Substitutions in a minibinder against Roseobacteraceae arsenate reductase

The chosen site on arsenate reductase from Roseobacteraceae posed a problem in charge. Arginines and a lysine crowded its loops and helices, mixed with glutamates, neutral polar groups and a few nonpolar side chains. Charged groups are comfortable in water, so a binder had to repay the cost of covering them.

Target sequence: MITLWHNPRCSKSRQTLGLIEQAKVDVTIRRYMDDAPTKAELLAASKALGLRPIDMMRTGEAKFKELNLSKTSSDDDLLRAMAEFPVLIERPIAFKGTAAIIGRPPEAIKPLWAGGASR

Starting binder, 77 residues: SNYEEKLEDKRMYQEDLADTIKEVDPSIELKDLENGPSPRVRRIMRKLYKTNPEFRKEYDEYREMLKENFPEEYRQQ

Predicted complex (target, then binder):
């Protein structure tokens, strides 16, 4: 079972979903732009990715600059910003168990099912 | 506004294109697409269009978005 934080307007997100479907792996789609992750869910995502909150963000997005966010912003401020403005969240993110991978490139997510069936 | 939504869509397509181009030239940034690609970037894009099916799909979708939302820019390309 994979949960995919999906934006259908993004080609990398669509390509990533296509790879999951080709592998015949069950997927639950979360349209995070319409169903924004909470701050708690974003913290869990950061931990599952093994990335700091800044490293799971679209830092080139206009909202990032508008909010005066930077690499020196606290993790808490970054998590709150993503929860309020989901456009700031890098996409797609695939989750399986305790692991997560950003699908950029889409092929990067393949270890979630190819790296071991139980994990 | 509707115009700002269209600009965000264009940015999203350009981010995806830029990521694919970076696999060939890691120095490429989003701004290199936003301000009109250099001859070097255009050559990379033409090669990718001919050789990379995923880039071809991404670029075709970008062109369709431009045709629909930015018709003057589309006609000038």
């Amino acid at each position: 079972m994979i949960t995919l934080w999906h934006n259908p307007r993004c080609s990398k997100s669509r390509q990533t979903l296509g790879l999951i479907e080709q592998a015949k792996v069950d997927v639950t789609i979360r349209r995070y732009m319409d169903d924004a992750p909470t701050k708690a869910e974003l913290l869990a995502a950061s931990k599952a990715l093994g990335l700091r909150p800044i490293d799971m963000m679209r830092t080139g997005e206009a909202k990032f600059k508008e909010l005066n966010l930077s690499k020196t912003s606290s993790d808490d401020d970054l998590l709150r910003a993503m929860a309020e403005f989901p456009v700031l969240i890098e996409r797609p993110i695939a989750f399986k168990g305790t692991a997560a991978i950003i699908g950029r490139p889409p092929e990067a997510i393949k270890p979630l099912w190819a790296g071991g069936a139980s994990r | 506004s509707n115009y700002e939504e269209k600009l965000e869509d264009k940015r999203m397509y350009q981010e995806d294109l830029a990521d694919t181009i970076k696999e060939v030239d890691p120095s490429i940034e989003l701004k290199d697409l936003e301000n009109g690609p250099s001859p070097r970037v255009r050559r990379i894009m033409r090669k990718l269009y001919k050789t990379n099916p995923e880039f071809r799909k991404e670029y075709d979708e970008y062109r369709e978005m431009l045709k629909e939302n930015f018709p003057e820019e589309y006609r000038q390309q």

The binder met the site with its first and fourth helices. All structures and binding changes came from a prediction model, and none was measured. Each candidate was made from the baseline, the best design up to that point, and compared with it.

The first candidate was p.Glu54Phe, in the binder's fourth helix, where the glutamate had hydrogen-bonded to the target's Gln15 and rested against it. Given this substitution, the model expected improved binding, and Phe54 entered the baseline. The new residue kept a hydrogen bond to Gln15 through the backbone and lay against the target's Gln15, Leu19, Pro106 and Glu107. The binder's Asp16 also gained a backbone hydrogen bond to the target's Lys12. The ring probably suited the greasy leucine and proline better than a carboxylate had.

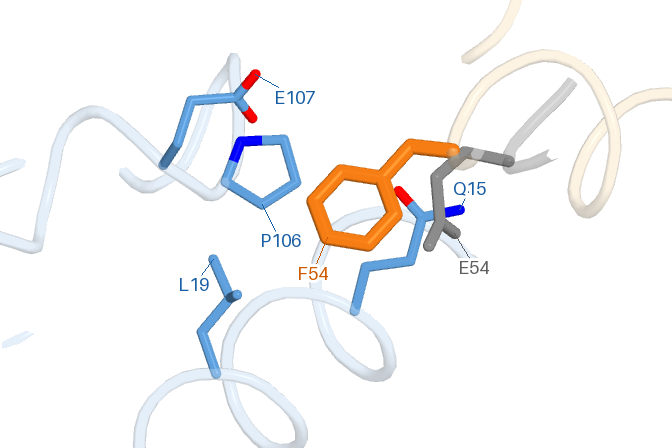
The binder's p.Glu54Phe beside target Gln15, Leu19, Pro106 and Glu107, with the old side chain gray, the new one orange and target residues blue. These views use one predicted model apiece and draw its polar contacts as dashes; the description keeps to bonds found in a majority of the models.

Next came p.Glu5Gln + p.Asp16Ala, both in the first helix. Glu5 had only grazed the target's Arg9, whereas Asp16 had hydrogen-bonded to the target's Ser11 and Lys12 and formed salt bridges with its Arg91 and Arg104. Predicted affinity fell far below the baseline, and the model could not place the binder with confidence. Alanine could replace none of the carboxylate's bonds, which made it the likelier cause, though the pair did not separate the effects.

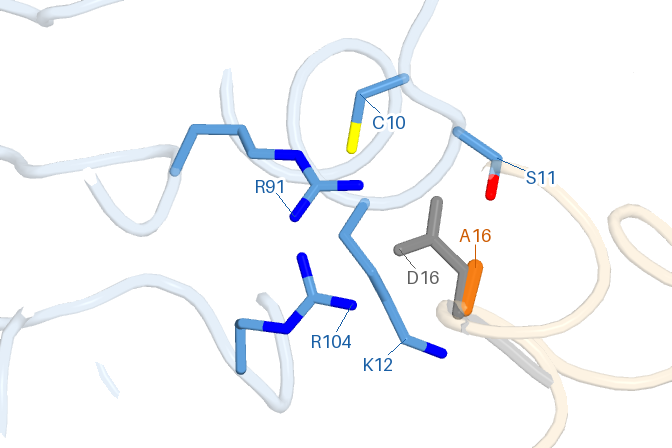
The binder's p.Asp16Ala, laid onto the earlier design's pose, near target Ser11, Lys12, Arg91 and Arg104.

The candidate p.Asp9Pro replaced a first-helix aspartate that had been salt-bridged to the target's Arg9. The model output was severely impaired binding. Proline hardly reached Arg9, the binder's Glu8 lost its salt bridge to the target's Arg58, and Asp16 lost the backbone bond it had gained. Besides removing a charge, proline probably disturbed the helix, since it has no backbone amide hydrogen to donate.

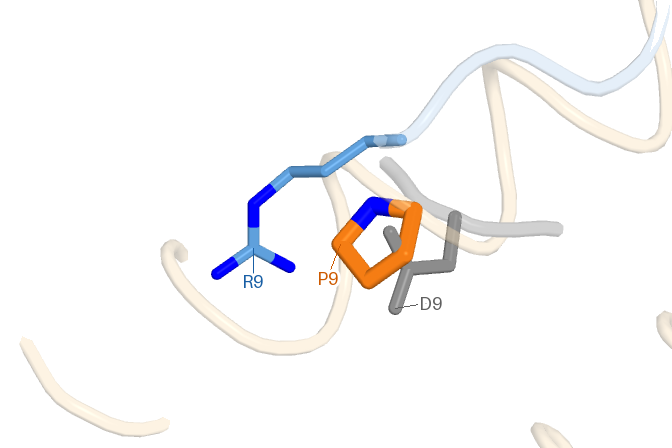
The binder's p.Asp9Pro beside target Arg9.

In p.Tyr13Asp + p.Glu58His, both helices changed. Tyr13 had hydrogen-bonded to the target's Arg14, and Glu58 had lain against the target's Ser11 and Lys12, with a hydrogen bond to the serine and a salt bridge to the lysine. The mutant's computed binding was greatly diminished, and no reliable arrangement emerged. Losing either the tyrosine's bulk or the glutamate's charge could have been responsible.

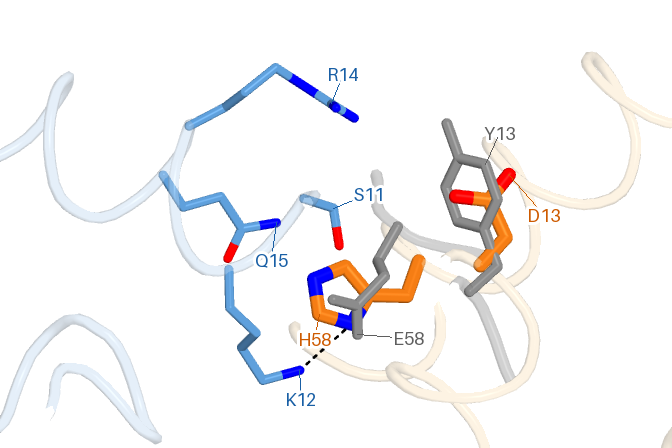
The binder's p.Tyr13Asp + p.Glu58His near target Ser11, Lys12, Arg14 and Gln15.

Farther along the first helix, p.Glu23Arg reversed the charge of a residue that had just brushed the target's Pro105. With this substitution the model expected better binding, and Arg23 was carried forward. The arginine lay against Pro105 and hydrogen-bonded to the backbone of the target's Arg104. Its length likely let it cover the proline and reach a carbonyl oxygen, an acceptor available even on a positively charged residue.

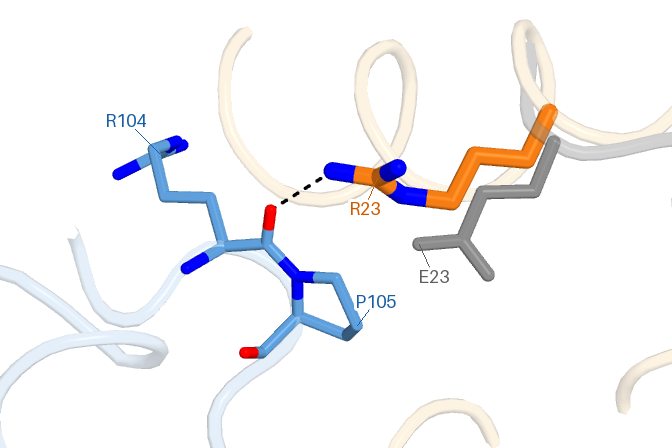
The binder's p.Glu23Arg beside target Arg104 and Pro105.

The pair p.Glu5Asp + p.Glu58Asp shortened two acids. Glu5 now had a backbone hydrogen bond to the target's Arg9, and Glu58 still held the target's Ser11 and Lys12. Modelled affinity dropped steeply relative to the baseline. Asp5 kept the backbone bond, while Asp58 kept both polar links and added a hydrogen bond to the target's Gln15, but no longer nestled against Ser11. The binder's Asp16 lost its bonds to the target's Lys12 backbone and Arg91. A shorter reach may have pulled the binder out of register, though neither substitution was tested alone.

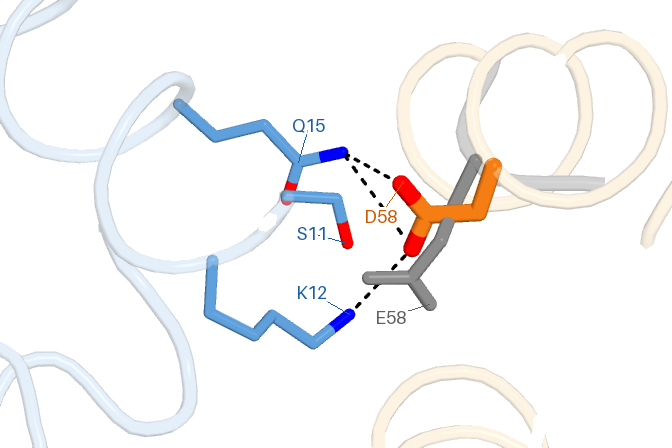
The binder's p.Glu58Asp near target Ser11, Lys12 and Gln15.

With p.Arg23Asp, an acid replaced the arginine that had touched the target's Pro105 and Arg104 backbone. The model reported much weaker binding. Asp23 made no lasting contact, and the binder's Asp16 lost its salt bridge to the target's Arg91. Like the original glutamate, aspartate presumably lacked the reach and the hydrogen-bond donors that this position could use.

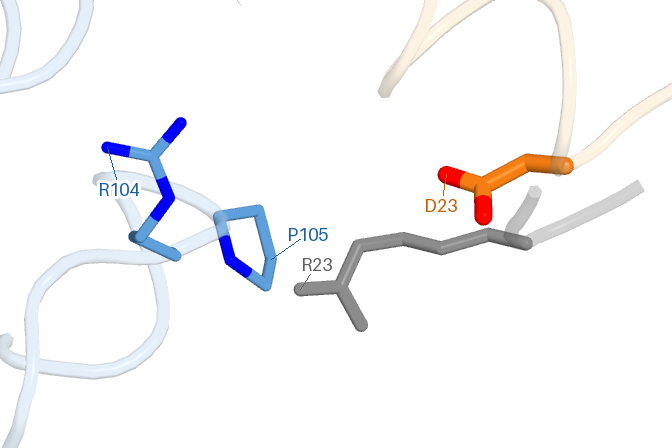
The binder's p.Arg23Asp beside target Arg104 and Pro105.

The candidate p.Asp9Asn + p.Arg11Lys changed the first helix's partner for the target's Arg9, along with an arginine that had paired with the target's Glu61 while sitting near the like charge of its Arg58. Predicted binding was sharply reduced. Asn9 scarcely touched Arg9, Lys11 found no stable partner, and the binder's Tyr13 lost its hydrogen bond to the target's Arg14. Together with the proline result, this suggested a need for negative charge at position 9, although the lysine may have contributed.

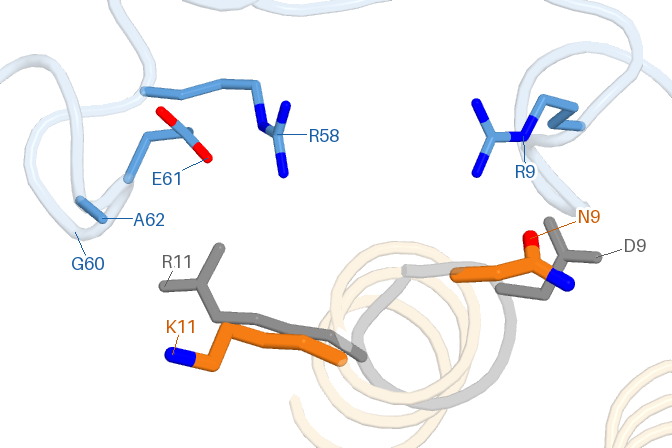
The binder's p.Asp9Asn + p.Arg11Lys near target Arg9, Arg58 and Glu61.

Then p.Asp16Lys reversed the charge that had linked the binder to the target's Ser11, Lys12, Arg91 and Arg104. Given this substitution, the model expected far poorer binding and settled on no trustworthy pose. Lysine would have brought a long cation into a pocket lined with cations and hydrogen-bond donors. This result and the earlier alanine pair both pointed to a need for the carboxylate.

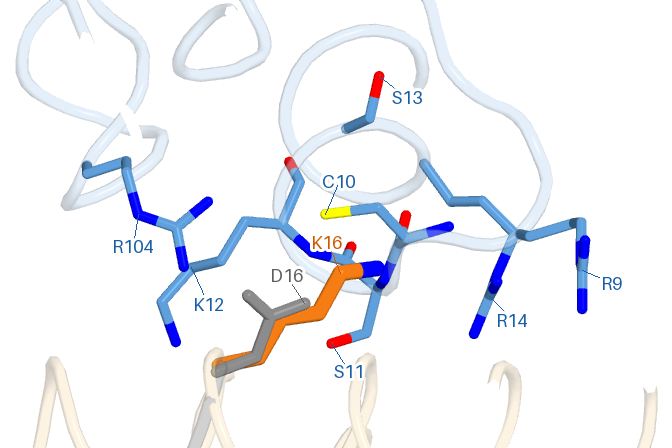
The binder's p.Asp16Lys, laid onto the earlier design's pose, near target Cys10, Ser11, Lys12 and Arg104.

In p.Arg11Tyr + p.Glu15His, the first helix gave up Arg11, paired with the target's Glu61, and Glu15, salt-bridged to the target's Arg58 and Arg91. Computed affinity was far lower than the baseline's, and the binder's placement became uncertain. A mostly neutral histidine would probably have left those arginines poorly compensated, but the tyrosine's share was unknown.

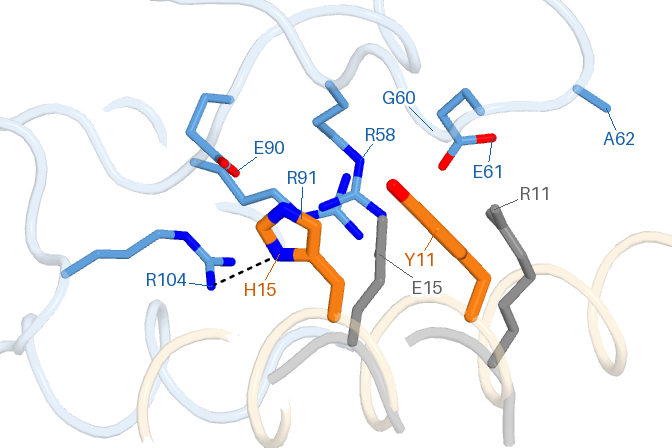
The binder's p.Arg11Tyr + p.Glu15His near target Arg58, Glu61 and Arg91.

The single substitution p.Glu58Ser trimmed the fourth-helix side chain that had held the target's Ser11 and Lys12. The model output was badly impaired binding, without a dependable pose. Serine could still form hydrogen bonds, but was likely too short to span the gap and had no charge to offer the lysine.

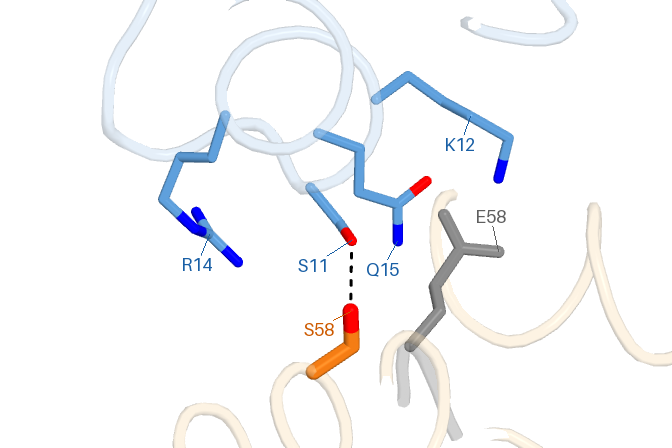
The binder's p.Glu58Ser near target Ser11, Lys12, Arg14 and Gln15.

The candidate p.Glu8Arg altered a first-helix acid that had been sitting near the like charge of the target's Glu61. The mutant's predicted binding was diminished. Arg8 formed no persistent contact, even with Glu61. The target's Arg9 and Arg58 were also in the neighbourhood, so the reversal may have exchanged one repulsion for a greater one.

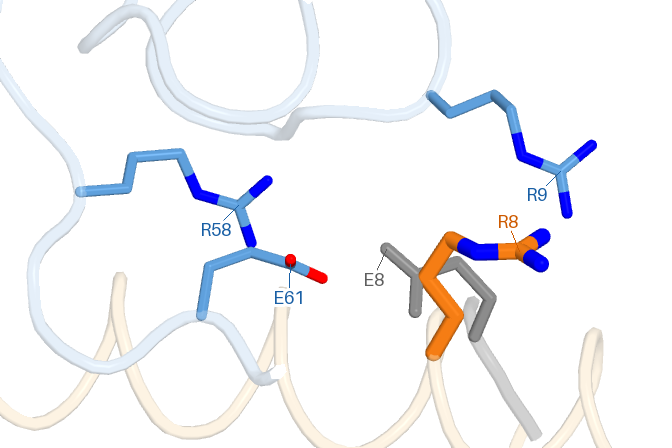
The binder's p.Glu8Arg near target Arg9, Arg58 and Glu61.

Another reversal, p.Glu15Arg, replaced the acid bridging the target's Arg58 and Arg91. Here the model expected much worse binding and could not dock the binder convincingly. An arginine facing arginines presumably turned attraction into repulsion, in keeping with the poor result for the pair containing His15.

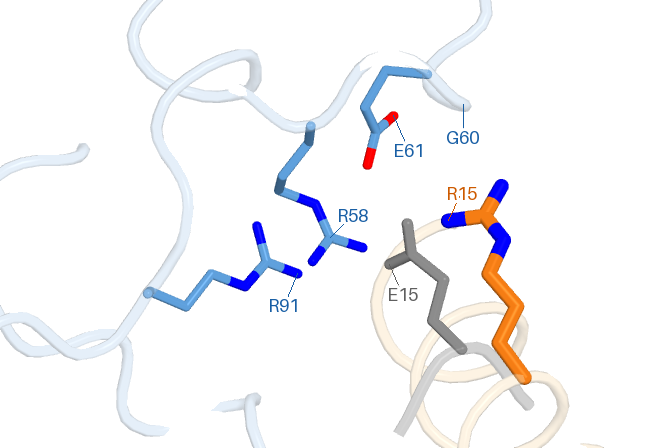
The binder's p.Glu15Arg near target Arg58, Glu61 and Arg91.

The substitution p.Phe54Tyr added a hydroxyl to the ring lying against the target's Gln15, Leu19, Pro106 and Glu107. Modelled affinity decreased relative to the baseline. Tyr54 rested on Gln15 alone and lacked the backbone hydrogen bond. The hydroxyl probably cost too much space or desolvation for the ring to stay on the patch, which the original glutamate had also left uncovered.

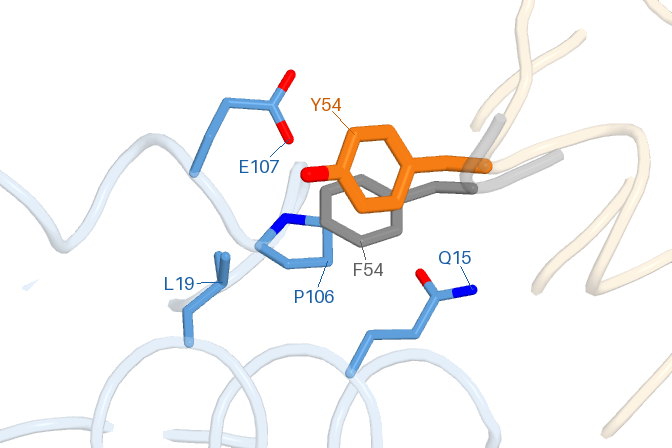
The binder's p.Phe54Tyr beside target Gln15, Leu19, Pro106 and Glu107.

With p.Arg11Leu, a nonpolar residue replaced the arginine lying between the target's Glu61 and Arg58. The model showed essentially unaltered binding, and the baseline kept Arg11. Leucine made no consistent contact, so the arginine's attraction to Glu61 may have been offset by its repulsion from Arg58. In hindsight, this shifted suspicion toward Asn9 and His15 in the earlier pairs, without clearing Lys11 or Tyr11.

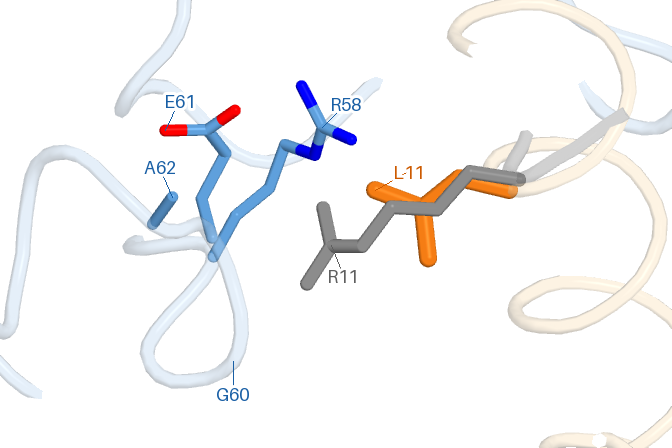
The binder's p.Arg11Leu near target Arg58, Gly60 and Glu61.

The candidate p.Glu58Gln swapped an acid for its amide at the contact with the target's Ser11 and Lys12. Computed binding was heavily diminished, and the model found no secure placement. Glutamine had nearly the same size and shape, so the missing charge was the likely cause. The serine and histidine results agreed, while the aspartate pair hinted that length mattered too.

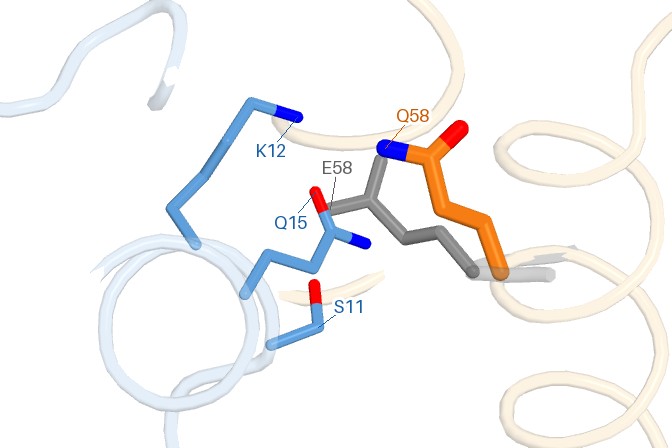
The binder's p.Glu58Gln near target Ser11, Lys12 and Gln15.

In p.Met12Glu, an acid replaced the first-helix methionine that had leaned on the target's Arg9. Given this substitution, the model expected far weaker binding. Yet Glu12 still touched Arg9 and added salt bridges to the target's Arg58 and Arg91, while the binder's Phe54 slipped off the target's Pro106. The contacts did not readily explain so large a loss. Burying a charge beside Glu15 and Asp16, which already served those arginines, may have cost more than it returned.

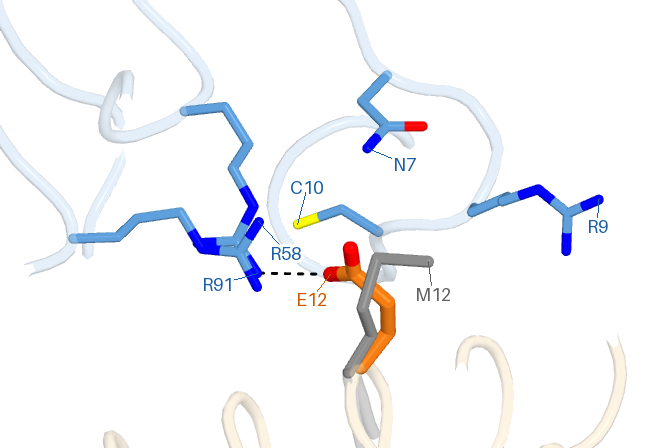
The binder's p.Met12Glu near target Arg9, Cys10, Arg58 and Arg91.

The pair p.Arg11His + p.Thr20Asp changed the arginine near the target's Arg58 and Glu61, and a first-helix threonine that had hydrogen-bonded to the target's Lys12. Predicted affinity increased, and both substitutions joined the baseline. His11 only skimmed the target's Arg58, Gly60 and Glu61, while Asp20 formed a salt bridge with Lys12. That ion pair and relief of the repulsion from Arg58 were both plausible reasons, and no candidate isolated either substitution.

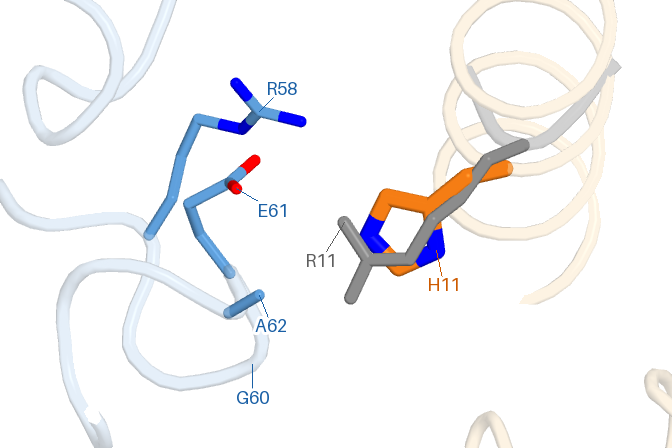
The binder's p.Arg11His near target Arg58, Gly60 and Glu61.

The candidate p.Glu8Ala + p.Glu15Arg removed Glu8, by now salt-bridged to the target's Arg9, and Glu15, still paired with the target's Arg58 and Arg91. The model output was greatly impaired binding, with no credible pose. Arg15 alone had done the same on the previous baseline, so it probably sufficed here, leaving the alanine's effect unknown.

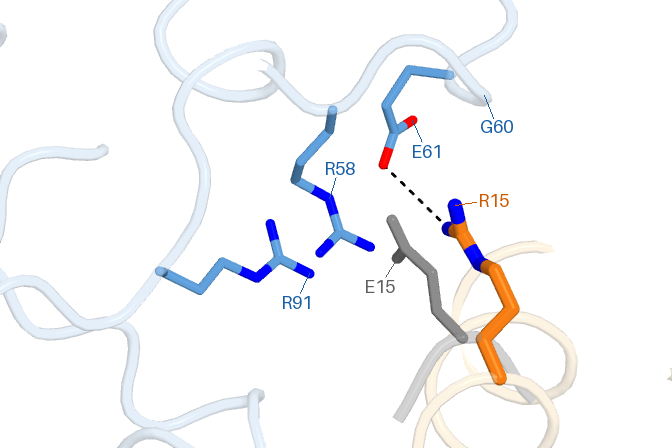
The binder's p.Glu15Arg near target Arg58, Gly60, Glu61 and Arg91.

The best design overall carried p.Arg11His + p.Thr20Asp + p.Glu23Arg + p.Glu54Phe. Its interface was modelled with confidence, and its predicted binding was far better than the starting binder's.

Final binder: SNYEEKLEDKHMYQEDLADDIKRVDPSIELKDLENGPSPRVRRIMRKLYKTNPFFRKEYDEYREMLKENFPEEYRQQ

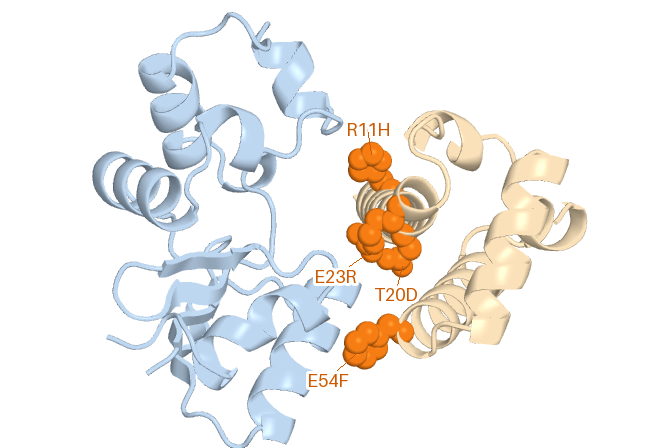
The whole final complex, with the target pale blue, the binder pale orange and the side chains that differ from the start as orange spheres.

The predictions favored precisely placed acids on the binder: Asp16 for the target's Ser11, Arg91 and Arg104, Glu15 for its Arg58 and Arg91, Glu58 for its Ser11 and Lys12, and Asp9 for its Arg9. The binder's Glu8, Asp19, Asp20 and Glu61 added salt bridges to the target's Arg9, Arg104, Lys12 and Arg14, respectively, though Asp19 and Glu61 were never varied and Asp20 came only with His11.

Between and around those charges, the model preferred surface contact. It favored the binder's Met12 against the target's Arg9 and an unhydroxylated ring, Phe54, over the target's Gln15, Leu19 and Pro106. It also favored the long Arg23 on the target's Pro105, although in the final complex that arginine lay near the target's Lys12 and no longer showed its backbone bond. Binder position 11 appeared tolerant. The changes to avoid, by these predictions, were positive charge at binder positions 8, 15 or 16, proline at 9, loss of the charge at 58, and acids at 12 or 23, where negative charge was disfavored even against so basic a site.